# Mutations in a minibinder against a gammaproteobacterial metal-binding protein

The surface covered by the binder consisted mostly of loops, with a stretch rich in methionine and proline beside a group of cysteines and serines. It belonged to a metal-binding protein from Gammaproteobacteria, of which the sequence below may be a single domain.

Target: MRTFVPRWLVLTVGALPLLMACSEPEPPKPETQSSLTPPESQSMLAEQPATDLLQVFKSPSCGCCEGWIEHLDSAGLSTSAQHPADLAGVKTEHGIAPQYRSCHTAVSADGYVFEGHVPARYVQAFLAEPPTGAIGLAVPGMPVGSPGMEMGDDFMPYQVLLLKHDGDAEVYARVDSAADQ

Starting binder, 69 residues in three helices: QHLTRRERLRAAAERYFDENREKMERRGLGYDLGLRVFMAMFDDHADEFDDEEELIDYVFFQIDFMLDQ

A model of the two together, with the target as the first chain:
Amino acid sequence: MRTFVPRWLVLTVGALPLLMACSEPEPPKPETQSSLTPPESQSMLAEQPATDLLQVFKSPSCGCCEGWIEHLDSAGLSTSAQHPADLAGVKTEHGIAPQYRSCHTAVSADGYVFEGHVPARYVQAFLAEPPTGAIGLAVPGMPVGSPGMEMGDDFMPYQVLLLKHDGDAEVYARVDSAADQ
Amino acid sequence: QHLTRRERLRAAAERYFDENREKMERRGLGYDLGLRVFMAMFDDHADEFDDEEELIDYVFFQIDFMLDQ
């Protein structure tokens, strides 16, 4: 019946009432991109945000995360690395259930999540046409051969999962070889 | 003798492989490659867990899910 409740699942259960008690630590995310743009620069402005900037939350020493970031950069996606003190808390805040987690979490300007080693082509396809009810994509764990996890010619077929608001997931794409990335 | 944390994590990964050899190999994870994946996952998640047993349980949970895809 109940076979297992790993202690790390228990530790992630909503034990953060104190964060809600802090003074407005999170202003609602009004369009902060507008506030980051120089004032009165809506007309002939500095670079309009024509591409999504992904905030990548990771451990400072995660090497495969850096490899994934390079993969996104090569595909023309912009990233900004962040090193939160509580990486698991970031994943919980974005609704990423433990079974879908990986070493890093990327978040788009619109708030969509890309958990783990998601190939850039699927990040781009998702952002171009987000499915109704989706919060983002995930590649759980660190499959061998996924972007940032290249280990010679070895390749472990994997799935890109569509994460839904209800905490469930479904297959978005199957990646059977490096040609599919 | 006293084992280091890394030596204990490696031993746990070796036991998992021995207990799951056919499933690991079916997914293309032989001993050497599989061990490299385990150690990489332990390294990448070490800062998230103070308790070694919790780190091991988490990594094994992730591996189980990957193998069952």
């Amino acid at each position: 019946m109940r076979t297992f409740v790993p202690r790390w699942l228990v530790l992630t259960v909503g034990a953060l009432p104190l964060l809600m008690a802090c003074s407005e630590p999170e202003p609602p995310k009004p369009e902060t991109q507008s506030s980051l743009t120089p004032p009165e620069s809506q007309s002939m402005l500095a670079e309009q945000p024509a591409t999504d900037l992904l905030q990548v939350f990771k451990s400072p020493s995660c090497g495969c995360c850096e490899g994934w970031i390079e993969h996104l950069d090569s595909a023309g996606l912009s990233t900004s690395a962040q090193h939160p003190a509580d990486l698991a808390g970031v994943k919980t805040e974005h609704g990423i259930a433990p079974q879908y987690r990986s070493c890093h979490t990327a978040v788009s300007a619109d708030g969509y999540v890309f958990e783990g080693h998601v190939p850039a082509r699927y990040v781009q396809a998702f952002l171009a046409e987000p499915p109704t009810g989706a919060i983002g994509l995930a590649v759980p764990g660190m499959p061998v051969g996924s972007p940032g996890m290249e280990m010679g010619d070895d390749f472990m077929p994997y799935q890109v999962l569509l994460l839904k608001h209800d905490g469930d997931a479904e297959v978005y794409a199957r990646v059977d070889s490096a040609a599919d990335q | 003798q006293h084992l280091t944390r890394r030596e204990r994590l490696r031993a746990a990964a070796e036991r998992y492989f021995d207990e799951n050899r056919e499933k690991m190999e079916r997914r293309g994870l032989g001993y050497d490659l599989g061990l490299r994946v385990f150690m990489a996952m332990f390294d990448d998640h070490a800062d998230e867990f103070d308790d070694e047993e919790e780190l091991i349980d988490y990594v094994f949970f992730q591996i189980d899910f990957m193998l069952d895809q």

All structures and binding effects described here were predicted rather than measured. Each design was made from, and compared with, the best one so far, called the incumbent.

1. Predicted affinity (L29P with E48K): a steep decline from the starting binder. Binder Leu29, in the loop after helix 1, had rested on target Met156, while binder Glu48 only grazed target Leu87. The variant could not be placed reliably on the target. Proline may have distorted the loop, but its effect could not be separated from the charge reversal.

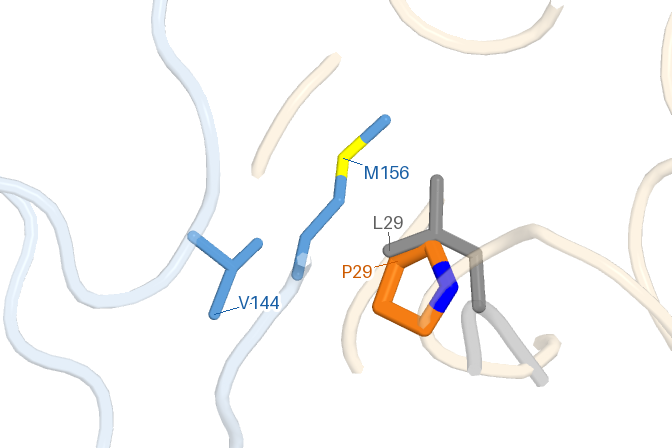
L29P near target Val144 and Met156, with the variant laid onto the earlier pose, the old side chain gray, the new one orange and target residues blue. The close-ups each come from a single predicted structure, whose polar contacts are dashed; some don't hold up in repeat predictions, and the text doesn't count them.

2. With E54D and M66G installed, the design was predicted to be an inferior binder. In helix 3, binder Glu54 had formed a salt bridge with target Arg7, and binder Met66 had lain against target Gly141, Met142, Pro143 and Met156. No dependable pose emerged. Glycine removes a nonpolar side chain and destabilizes helices, a plausible cost, although the shorter aspartate may also have contributed.

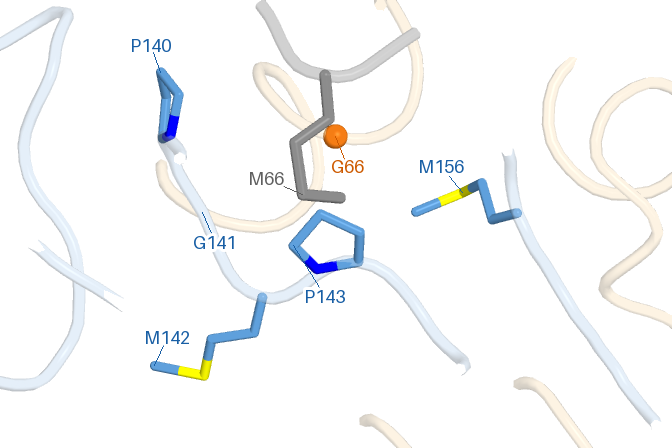
M66G beside target Gly141, Met142, Pro143 and Met156.

3. The F65Y variant was about the same as the incumbent in computed binding. Like the phenylalanine, binder Tyr65 sat against target Gln99, Tyr100 and Pro140, and its hydroxyl added no hydrogen bond to the target. Elsewhere, binder Glu48 settled onto target Leu87 and binder Met66 left target Pro143. The starting binder remained the incumbent.

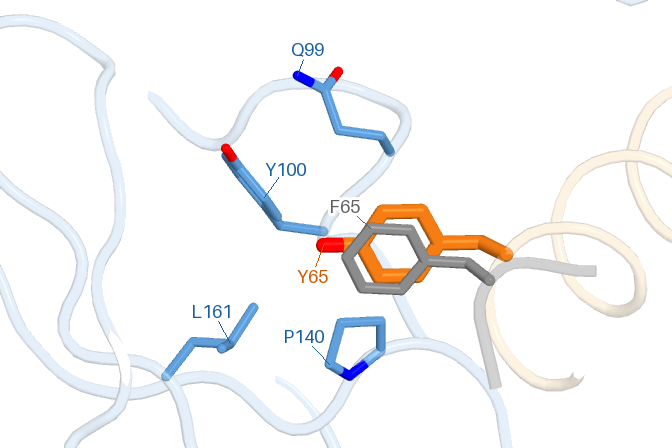
F65Y beside target Gln99, Tyr100 and Pro140.

4. Status of M41H: predicted affinity improved over the incumbent. Binder Met41, in helix 2, had leaned on target Met142. Histidine kept that contact and added a hydrogen bond to the same residue's backbone. Loops often leave backbone groups available, so a ring able both to pack and to bond may have suited this spot. M41H was carried forward.

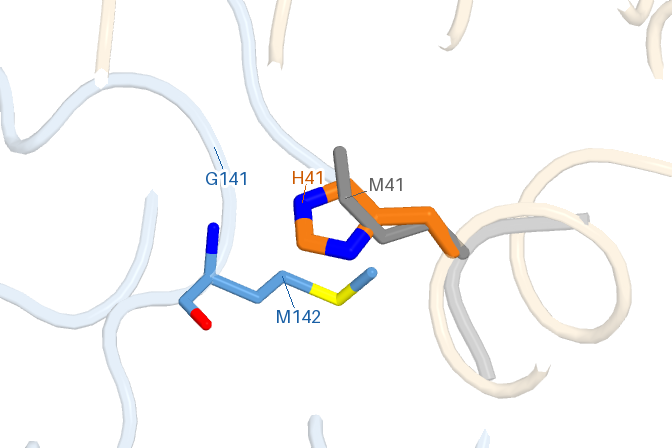
M41H beside target Gly141 and Met142.

5. In the L33E variant, the modelled interaction was greatly weakened. Binder Leu33, in helix 2, had nestled against target Val144, Met151 and Asp154, whereas the variant found no convincing placement. A carboxylate was probably ill suited to these nonpolar side chains and may have been repelled by the aspartate.

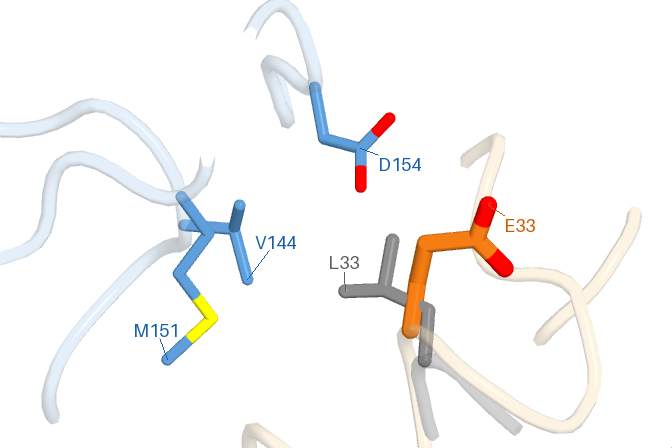
L33E beside target Val144, Met151 and Asp154.

6. Introducing D44F and Q62M sharply lowered the predicted affinity. At binder position 44, in helix 2, phenylalanine stayed on target Met142 but exchanged target Cys62 for Cys64. Binder Gln62, in helix 3, had hydrogen-bonded to the backbone of target Arg101; methionine instead touched target Pro140. Binder Arg27 and Met66 also lost their packing on target Met156 and Met142, respectively. Crowding by the ring, loss of the hydrogen bond, or both could have been responsible.

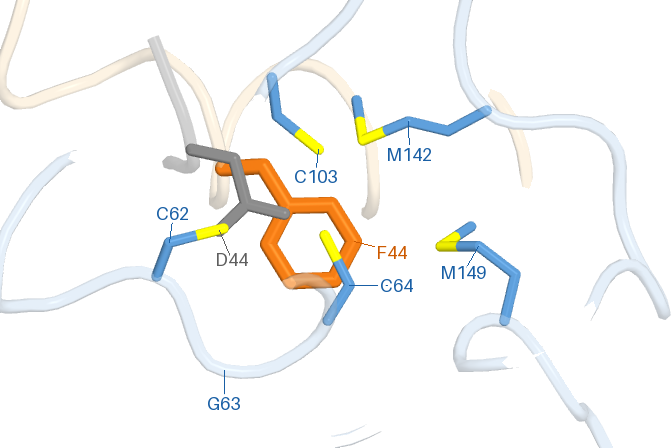
D44F among target Cys62, Cys64, Cys103 and Met142.

7. Predicted affinity (D47S): a decline from the incumbent. Binder Asp47, near the end of helix 2, had hydrogen-bonded to target Ser59 and Ser61. Serine merely brushed target Ser59 and Pro60, presumably lacking the reach and charge that made the carboxylate a good acceptor for this loop.

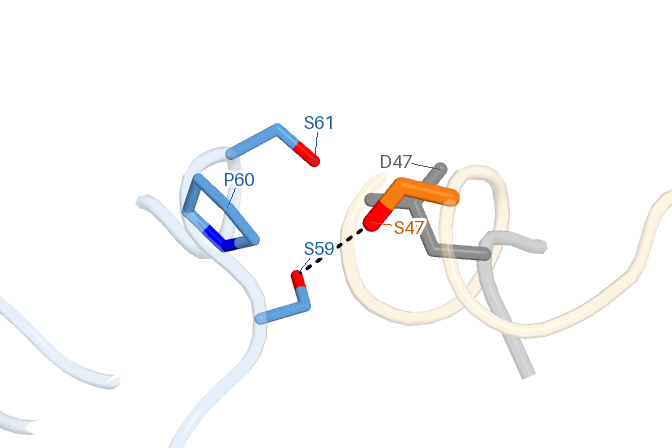
D47S beside target Ser59, Pro60 and Ser61.

8. With E53Q and F65V installed, the design was predicted to be a superior binder. Binder position 53, in helix 3, had no lasting contact with the target in either form. Binder Val65 kept target Gln99 but gave up Tyr100 and Pro140, while binder Asp44 gained a hydrogen bond to the backbone of target Gly63. The smaller side chain may have let the binder settle differently, or removing a charge may have helped; neither mutation was tested alone. Both were carried forward.

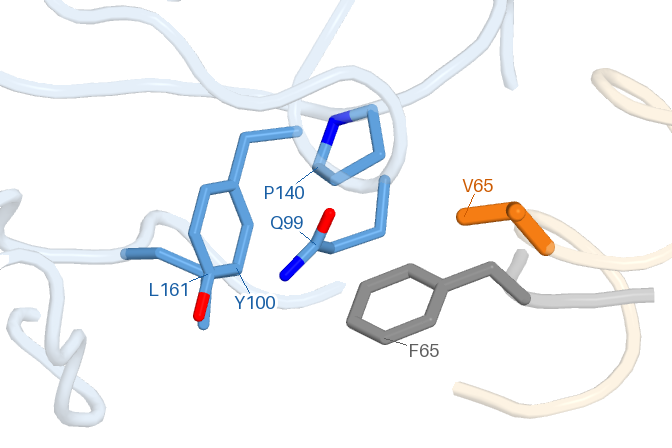
F65V beside target Gln99, Tyr100 and Pro140.

9. The L33W variant was computed to be a much weaker binder than the incumbent. Binder Leu33 had contacted target Met151 and Asp154, and with tryptophan the complex had no trustworthy arrangement. Taken with L33E, this suggested that the site needed moderate size as well as nonpolar character.

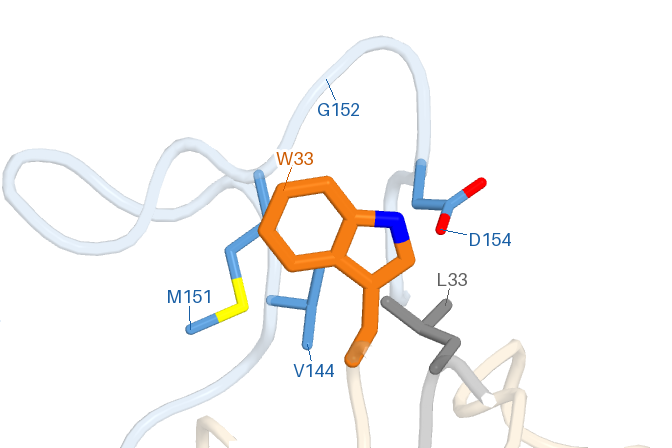
L33W beside target Val144, Met151, Gly152 and Asp154.

10. Status of H45Y: predicted affinity diminished versus the incumbent. Binder His45, in helix 2, had rested on target Cys103. Tyrosine packed against target Ser102, Cys103 and Met142 and hydrogen-bonded to the backbones of Ser102 and Cys103. However, binder Asp44 lost its hold on target Gly63 and Cys64, and binder Gln62 lost its bond to target Arg101. The larger ring apparently made its contacts at the expense of others.

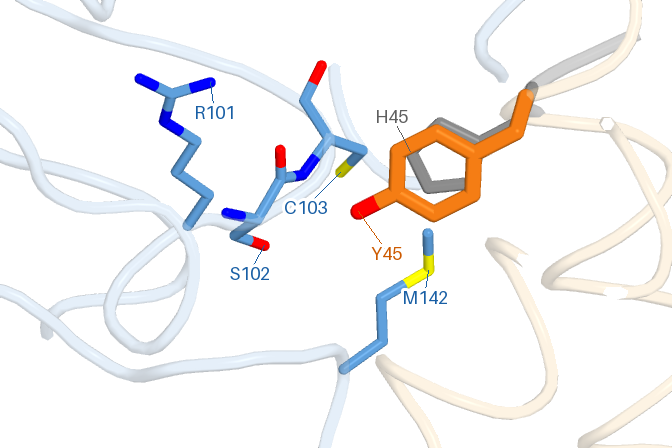
H45Y beside target Arg101, Ser102, Cys103 and Met142.

11. In the variant carrying R27W and M66I, the modelled interaction was severely weakened. Binder Arg27, in helix 1, had lain along target Met156 and hydrogen-bonded to the backbone of Pro157; tryptophan touched both without that bond. Binder Ile66 kept target Met156 and reached Gly141, but lost Met142 and Pro143. A branched side chain may have followed this loop less well than flexible methionine, though either mutation could have driven the decline.

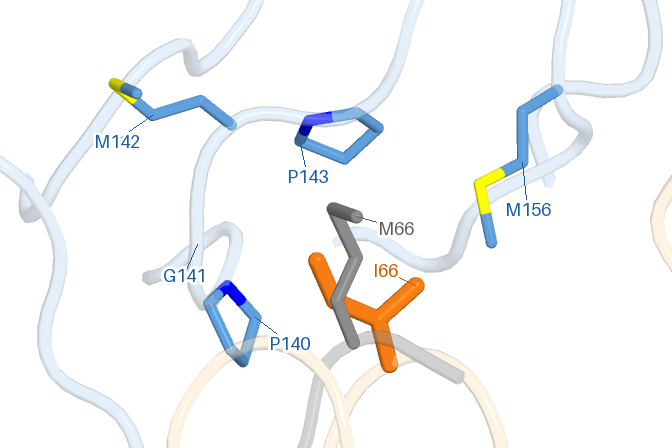
M66I beside target Gly141, Met142, Pro143 and Met156.

12. Introducing A40G and D47Y greatly lowered the expected affinity. Binder Ala40 had lightly touched target Met142 and Met151, whereas glycine made no persistent contact. Binder Tyr47 lay on target Pro60, without the aspartate's hydrogen bonds to target Ser59 and Ser61. Binder Val65 gained target Pro140, and binder Asp44 slipped off target Cys64. The lost bonds echoed D47S, and glycine may also have loosened helix 2.

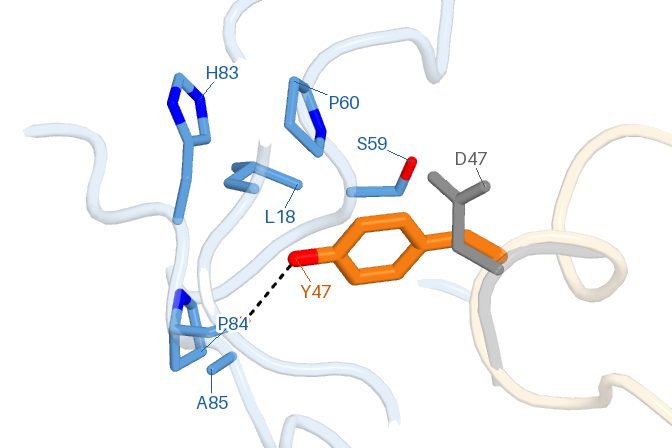
D47Y near target Ser59, Pro60 and His83, with the old binder laid onto the new pose.

13. Predicted affinity (H41M with Q69N): essentially no departure from the incumbent, which stayed in place. Binder His41 by now only packed against target Met142, as the restored methionine did. Binder Gln69, at the C-terminus, had skimmed target Pro140 and Gln159; asparagine packed against the former and bonded to the latter's backbone. Among other shifts, binder Arg36 left target Met151, and binder Asp44 traded packing for a backbone bond at target Cys64. The mutations may have offset each other, or both may have mattered little in this background.

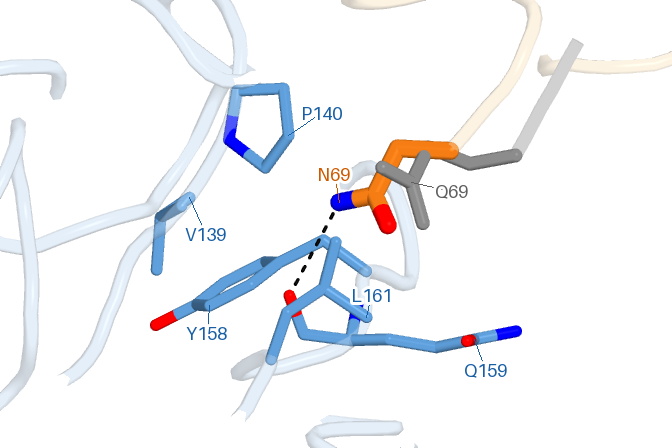
Q69N beside target Pro140, Tyr158 and Gln159.

14. With R27N and Q62S installed, the design was modelled as an inferior binder. Binder Arg27 and Gln62 had reached the backbones of target Pro157 and Arg101. Their replacements made only glancing contact, asparagine with target Met156 and serine with target Gly141. Both remained polar but were probably too short to keep the hydrogen bonds, and their separate costs were unresolved.

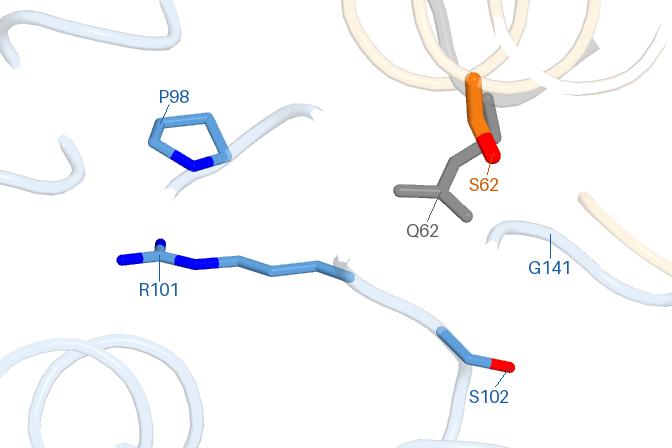
Q62S beside target Pro98, Arg101, Ser102 and Gly141.

15. The variant with L33Y and V37W was predicted to bind far more weakly than the incumbent. Binder Tyr33 retained target Met151 and Asp154. A helical turn away, binder Val37 had touched target Met151; tryptophan added target Met142, Val144 and Met156, plus a hydrogen bond to the Met142 backbone. These richer contacts did not explain the result, although excess bulk would be consistent with L33W.

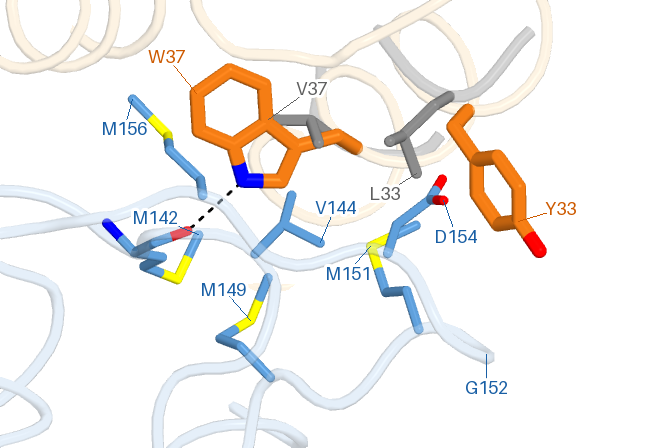
V37W and L33Y among target Met142, Val144, Met151, Asp154 and Met156.

16. Introducing D44A raised the predicted affinity. Binder Asp44 had sat against target Cys62, Cys64 and Met142 while bonding to the backbone of Gly63. Alanine kept only target Cys62 and Met142, but binder Ala40 now met target Met149, and binder Asp47 met target Pro60. A small, helix-favoring side chain probably avoided the cost of burying a charge among sulfur-containing residues. D44A was kept.

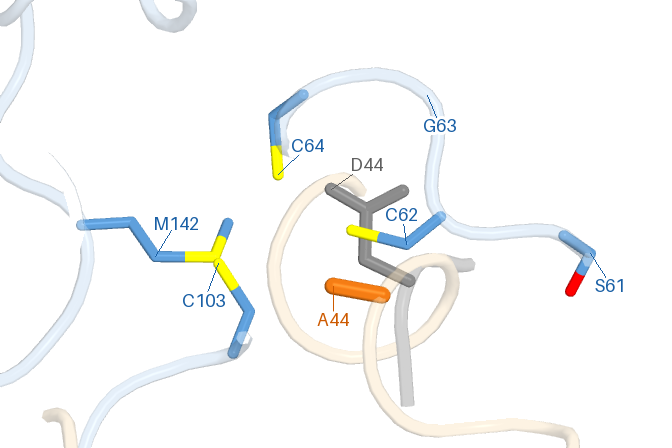
D44A among target Cys62, Gly63, Cys64 and Met142.

Design 16 was the best overall. It carried M41H, D44A, E53Q and F65V, had a confidently modelled interface, and ranked far above the starting binder in predicted binding.

Final binder: QHLTRRERLRAAAERYFDENREKMERRGLGYDLGLRVFMAHFDAHADEFDDEQELIDYVFFQIDVMLDQ

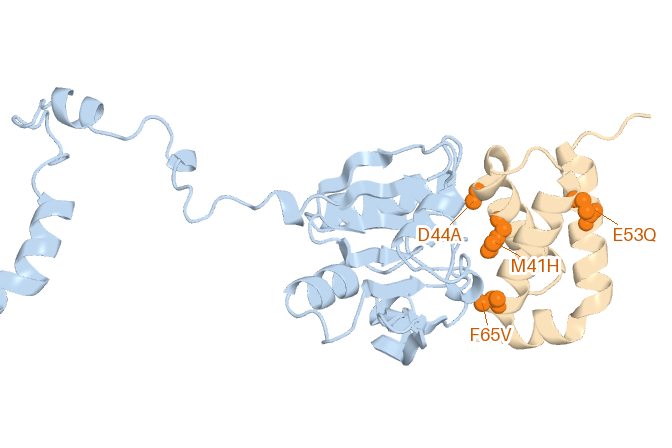
The whole final complex, with the target pale blue, the binder pale orange and the side chains that differ from the start as orange spheres.

For this target, the predictions favored modest nonpolar side chains along binder helix 2: leucine at 33 and valine at 37 against target Met151, and alanine at 44 against target Cys62 and Met142. Histidine suited binder position 45 and, less decisively, 41, while aspartate at 47 supplied hydrogen bonds to target Ser59 and Ser61. Evidence from paired mutations also favored binder Leu29 and a flexible Met66 against target Met156, and long polar side chains at binder positions 27 and 62 to reach the target backbone. Binder position 65 did not need an aromatic ring.

The predictions disfavored an acidic residue at binder position 33, shortened hydrogen-bonding side chains, and designs that put glycine or proline at the interface. Every design that introduced phenylalanine, tyrosine or tryptophan on the contact face of helix 2 was predicted to bind less well, even when the new ring touched more of the target.